# Designing a minibinder against a HIT domain-containing protein

The target is a HIT domain-containing protein from Streptomycetaceae.

Target sequence: MARTWADSWEAEWAGEGCAKCAQGRPDEDEWGVRWYADSFADAYLLKRPASPGYSVVVFRGRHVPDPALFTDAEFTGYWSAVRTVGAAIHRVYAPAQINYQCMNNSVAHVHTHVLPRYLDDSGPRTMLPDQAFAGAHSLAPAELLAQLARLKAALR

Starting binder: SRRVTEKALDKLNEASDEKQKLFLQALAIALKDAGSPDALAAKDDIDAFLAKPKEERDYVAFIRRLARKYESDEIYDLMHYMLMGDQ

All structures and binding effects here are computational estimates, and none has been tested in the laboratory.

## The binder's helices and tail

The first candidate changed leucine 22 to phenylalanine in the binder's helix 2, where leucine lay against the target's Pro141, Ala142 and Leu145. Its predicted association with the target was strongly disfavored relative to the reference (the best design so far, here the starting binder). No reliable bound arrangement emerged. A rigid ring may not have fitted where the branched leucine did.

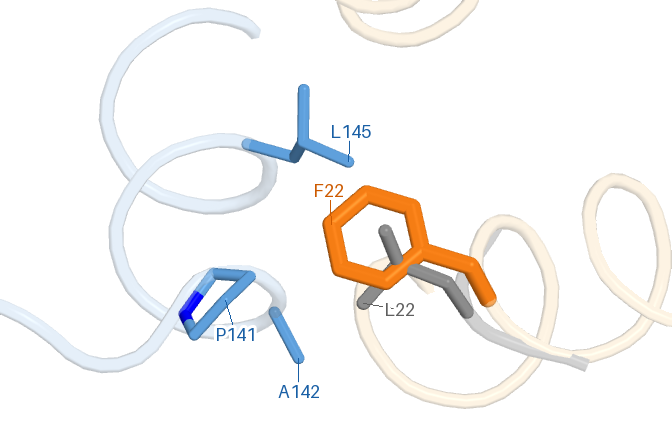
Leucine 22 to phenylalanine, overlaid on the earlier pose by target Pro141, Ala142 and Leu145, with the old side chain gray, the new one orange and the target blue. Here and below, any dashes link polar atoms that lie close in one sampled model; some don't hold up in repeat predictions, and the text doesn't count them.

In helix 5, leucine 78 to aspartate replaced a side chain resting on the target's Ala149 and Arg150. Set against the reference, this candidate's predicted affinity came out behind, and its placement was uncertain. Although aspartate could in principle pair with arginine, covering the alanine with a nonpolar group probably mattered more.

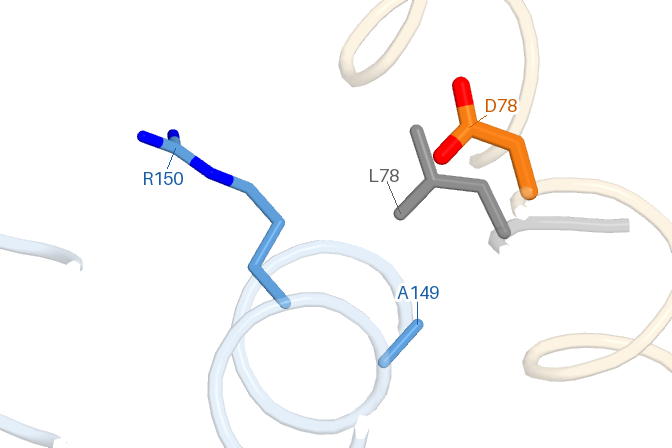
Leucine 78 to aspartate, with target Ala149 and Arg150.

The next candidate combined alanine 26 to serine, aspartate 33 to glutamate and glycine 85 to lysine. Ala26 sat against the target's Ala142, Leu145 and Ala146. Asp33 formed a salt bridge with target Arg150 near the like-charged Glu143, and Gly85, in the tail, grazed target Lys152. These mutations brought a steep decline in predicted binding and left no dependable model of the complex. A hydroxyl in a nonpolar patch, a longer acid or lysine beside lysine could each have contributed.

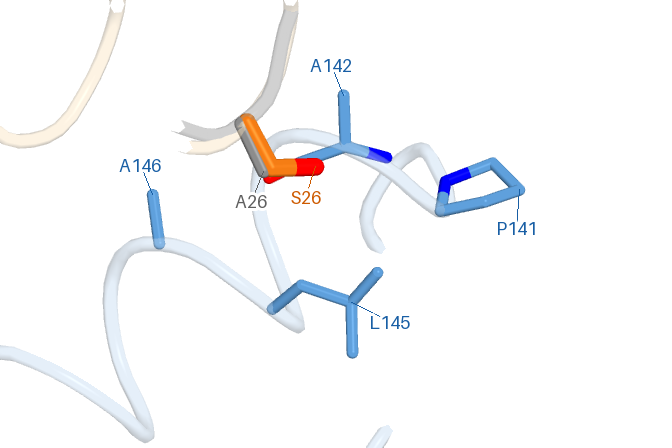
Alanine 26 to serine, overlaid on the earlier pose, with target Pro141, Ala142, Leu145 and Ala146.

Glycine 85 to tryptophan put a large ring where the binder had only brushed target Lys152. It amounted to a neutral mutation for predicted binding, and the reference stayed. The tryptophan lay against the target's Val33, Arg34 and Lys152, so there seemed to be room here, but little reward for filling it.

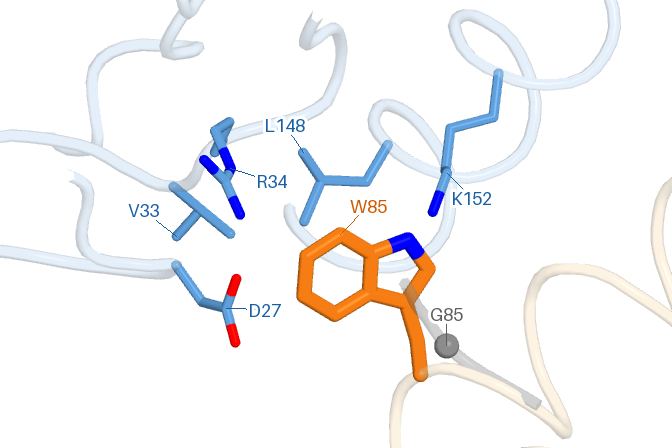
Glycine 85 to tryptophan, with target Asp27, Val33, Arg34, Leu148 and Lys152.

## Off the contact face and along the tail

Leucine 24 to alanine shortened a helix 2 residue with no steady target contact. For this binder, predicted association was strongly favored over the reference, and it became the new reference. Ala24 made no steady contact either, and the salt bridge from the binder's Asp33 to target Arg150 disappeared. The contacts did not explain the gain, although alanine's preference for helices may have helped the binder's own fold.

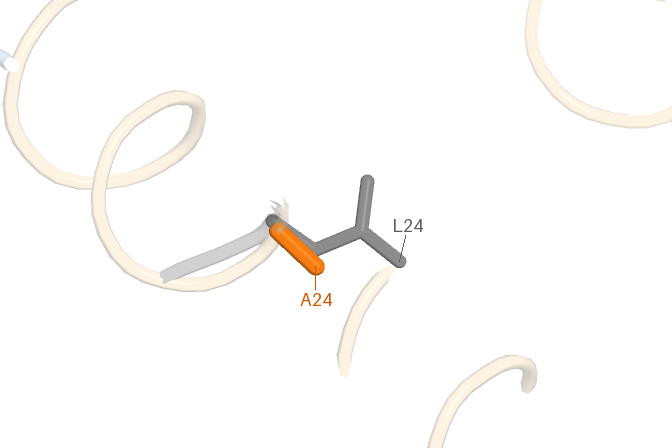
Leucine 24 to alanine, with no target residue near enough to draw.

Another candidate joined alanine 8 to methionine, methionine 82 to isoleucine and aspartate 86 to asparagine. Ala8, in helix 1, lacked steady target contacts, Met82 in helix 5 touched target Ala149, and Asp86 in the tail now only skimmed the target's Arg34, Trp35 and Lys152. Its predicted affinity came out far behind the reference.

The binder shifted, bringing Ile82 onto target Ala146 and Arg150 and leaving Asn86 faintly touching Arg150, while Met8 stayed clear. Ala26 lost target Ala146, and Asp33 moved away from target Glu143. The shift may account for the loss, but no single mutation could be blamed.

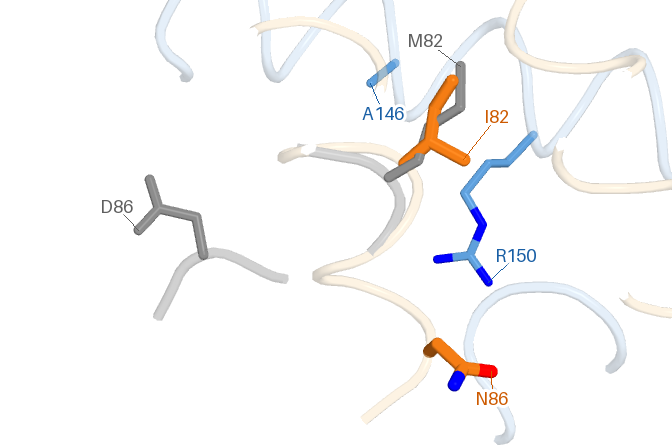
Aspartate 86 to asparagine and methionine 82 to isoleucine, with the old binder overlaid on the new pose by target Ala146 and Arg150.

Aspartate 86 to asparagine was then made alone, removing the charge that had lightly met target Arg34, Trp35 and Lys152. The result was a sharp decline in predicted binding. The binder adopted a different pose, with Asn86 just reaching target Tyr93. In this sequence, the acid may have helped orient the tail toward the basic residues.

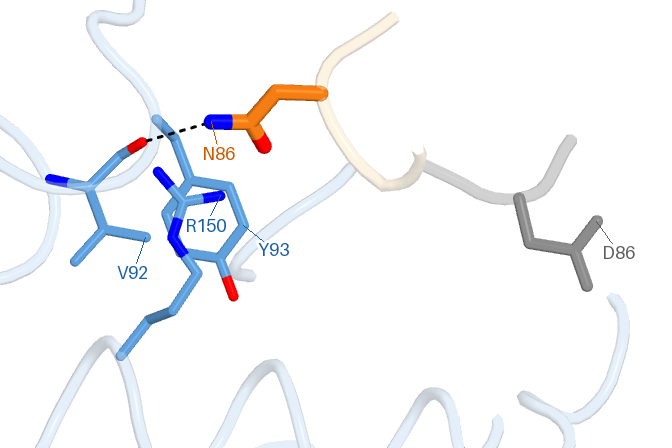
Aspartate 86 to asparagine, with the old binder overlaid on the new pose by target Val92, Tyr93 and Arg150.

Lysine 21 to glutamate, at a helix 2 position without steady target contact, was next combined with methionine 82 to isoleucine and aspartate 86 to asparagine. As before, Met82 touched target Ala149 and Asp86 skimmed target Arg34, Trp35 and Lys152. The set was an upgrade to predicted binding, and all of it entered the reference.

Ile82 stayed on Ala149, while Asn86 met target Asp27 and hydrogen-bonded to Lys152 and the backbone of Arg34. Glu21 made no steady contact, and Ala26 lost target Ala146. An amide can donate and accept hydrogen bonds, which plausibly suited this mixed-charge site. Yet asparagine had fared badly in both earlier settings, so its value apparently depended on the surrounding sequence, and the credit belonged to the combination.

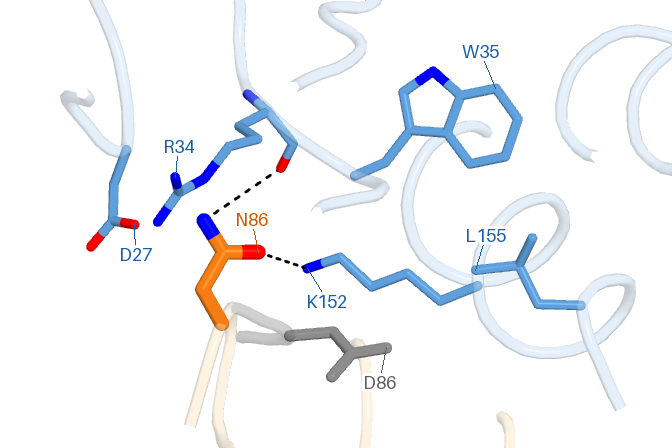
Aspartate 86 to asparagine, with target Asp27, Arg34, Trp35, Lys152 and Leu155.

## Position 33 and helix 5

Aspartate 33 to tryptophan replaced a binder residue that lay near target Glu143, leaned on target Arg150 and hydrogen-bonded to it through its own backbone. Predicted association was heavily disfavored relative to the reference. The binder could not be placed with confidence, perhaps because the ring was too bulky for this charged edge.

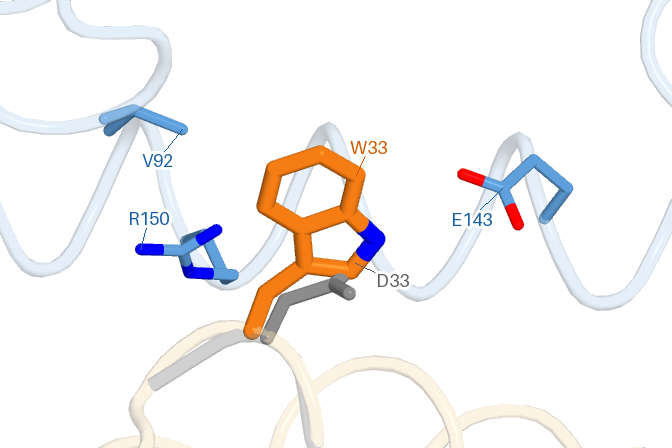
Aspartate 33 to tryptophan, overlaid on the earlier pose, with target Val92, Glu143 and Arg150.

Tyrosine 81 to phenylalanine removed the hydroxyl from a helix 5 ring that covered target Ala149, Lys152 and Ala153 and hydrogen-bonded to target Arg156. Predicted affinity came out even with the reference, which was retained. Phe81 still touched the same residues without the hydrogen bond, suggesting that the ring did the useful work.

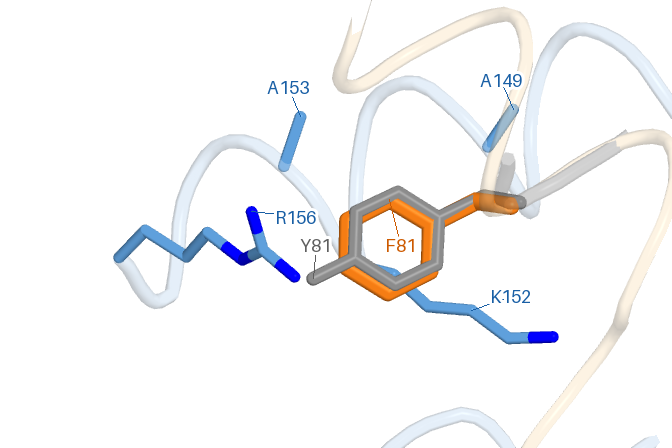
Tyrosine 81 to phenylalanine, with target Ala149, Lys152, Ala153 and Arg156.

Leucine 83 to isoleucine altered a helix 5 residue with no lasting target contact. It gave an improvement in predicted binding and was carried into the reference. Ile83 also stayed off the target, but the binder's Ala26 regained target Ala146. A small adjustment within the binder may have seated helix 2 better.

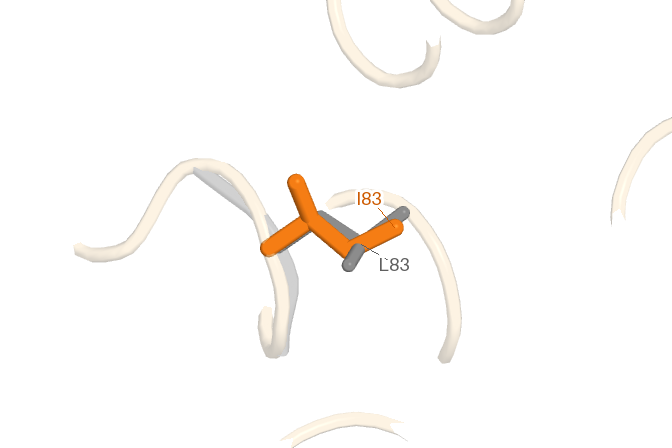
Leucine 83 to isoleucine, with no target residue near enough to draw.

## Facing the target's alanine-rich helix

One candidate carried phenylalanine 23 to methionine, isoleucine 29 to arginine and isoleucine 82 to valine. On the target, Phe23 touched Leu145, Ile29 covered Ala142, Glu143 and Ala146, and Ile82 met Ala149. Together they were a major downgrade to predicted binding, with no trustworthy pose. Disrupted nonpolar packing was a likely cause, though their individual effects could not be separated.

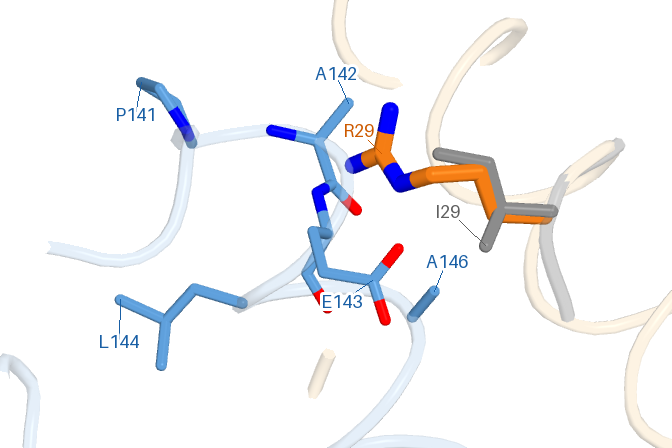
Isoleucine 29 to arginine, overlaid on the earlier pose, with target Pro141, Ala142, Glu143, Leu144 and Ala146.

Alanine 30 to tyrosine enlarged a helix 2 residue nestled against target Ala146 and Arg150. For this binder, predicted association was strongly disfavored relative to the reference, and no convincing complex formed in the model. Helices that meet through alanines approach closely, probably leaving no space for a ring.

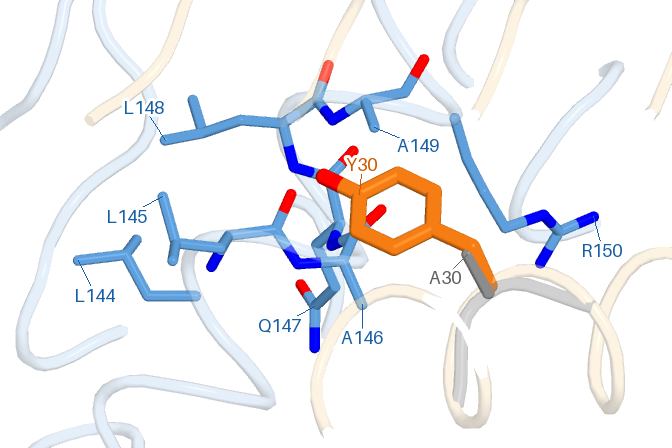
Alanine 30 to tyrosine, overlaid on the earlier pose, with the target stretch from Leu144 to Arg150.

Aspartate 33 to tyrosine revisited the binder acid lying against target Arg150 and near target Glu143. Its predicted affinity came out far behind the reference. Tyr33 touched both residues and hydrogen-bonded to Glu143, but Ala26 lost target Ala146. As with tryptophan, added bulk or lost charge may have been costly, even though the local contacts looked attractive.

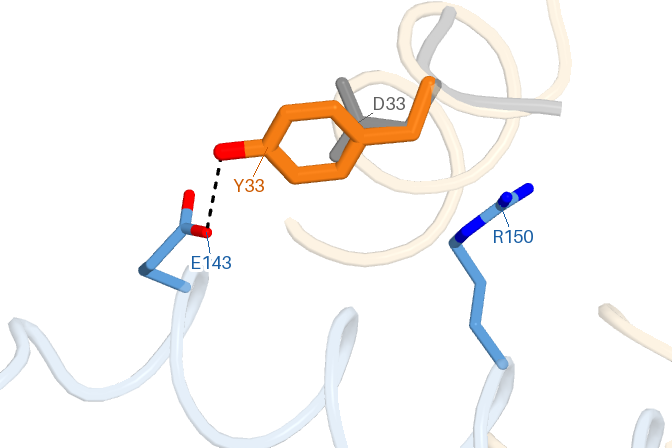
Aspartate 33 to tyrosine, with target Glu143 and Arg150.

Isoleucine 82 to phenylalanine placed a ring at the binder's contact with target Ala149. A large decline in predicted binding followed, and the pose became unreliable. Methionine and isoleucine had both been accommodated, so a broad, rigid side chain was probably the difficulty.

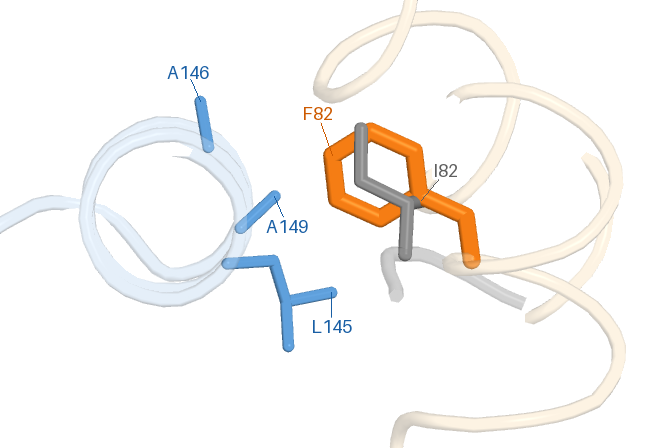
Isoleucine 82 to phenylalanine, with target Leu145, Ala146 and Ala149.

Glutamine 25 to tyrosine, alanine 26 to methionine and tyrosine 81 to phenylalanine came together. On the target, Gln25 grazed Ala142, Ala26 sat against Ala142, Leu145 and Ala146, and Tyr81 covered Ala149, Lys152 and Ala153. This was a severe downgrade to predicted binding, without a credible bound structure. Since Phe81 alone had been neutral, crowding by the helix 2 mutations was the likelier cause.

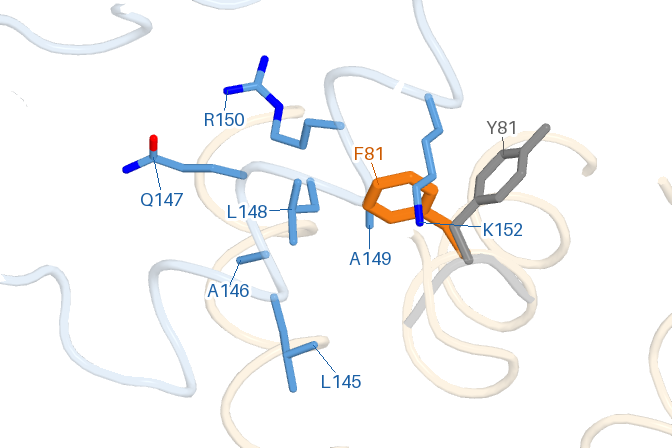
Tyrosine 81 to phenylalanine, overlaid on the earlier pose, with target Leu145 through Arg150 and Lys152.

A further candidate combined lysine 32 to alanine, tyrosine 81 to phenylalanine and isoleucine 83 to phenylalanine. Of these binder residues, only Tyr81 steadily touched the target, at Ala149, Lys152 and Ala153. Predicted association was on par with the reference, which remained in place. Phe81 kept those contacts while Ala32 and Phe83 stayed clear, consistent with a largely unchanged interface.

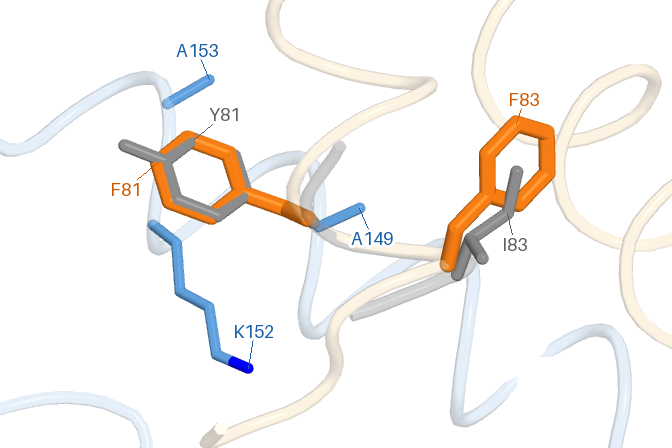
Tyrosine 81 to phenylalanine and isoleucine 83 to phenylalanine, with target Ala149, Lys152 and Ala153.

## The whole interface

The best design carried lysine 21 to glutamate, leucine 24 to alanine, methionine 82 to isoleucine, leucine 83 to isoleucine and aspartate 86 to asparagine. Its interface was confidently modeled, and its predicted binding far exceeded that of the starting binder.

Final binder: SRRVTEKALDKLNEASDEKQELFAQALAIALKDAGSPDALAAKDDIDAFLAKPKEERDYVAFIRRLARKYESDEIYDLMHYIIMGNQ

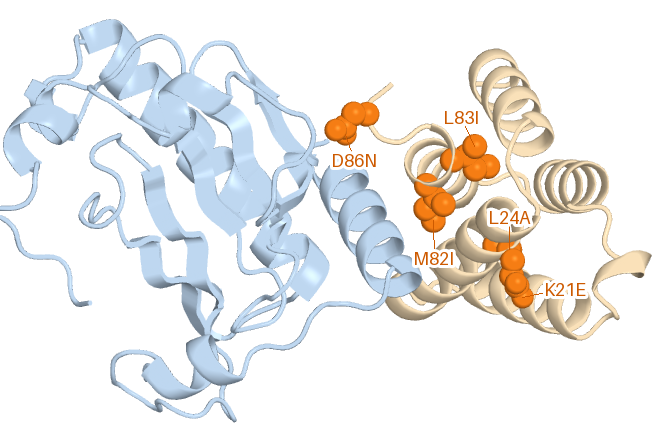
The final complex, with the target pale blue, the binder pale orange and side chains that differ from the start as orange spheres.

The predictions favored a close, mostly nonpolar fit along the target helix from Pro141 to Ala153. In the binder's helix 2, this meant leucine at 22, nonpolar Phe23 and Ile29, and small alanines at 26 and 30, although 23, 26 and 29 were varied only in combinations. In helix 5, it meant leucine at 78, tyrosine or phenylalanine at 81, and a non-aromatic hydrophobic residue such as isoleucine at 82.

At the edges, the models preferred aspartate at 33 beside target Arg150. Asparagine at 86 could link target Asp27, Arg34 and Lys152, but was favored only when introduced with Glu21 and Ile82. Away from the contact face, Ala24 and Ile83 each improved predicted binding. The changes to avoid, on these predictions, were aromatic rings at 22, 30, 33 or 82 and an acid at 78.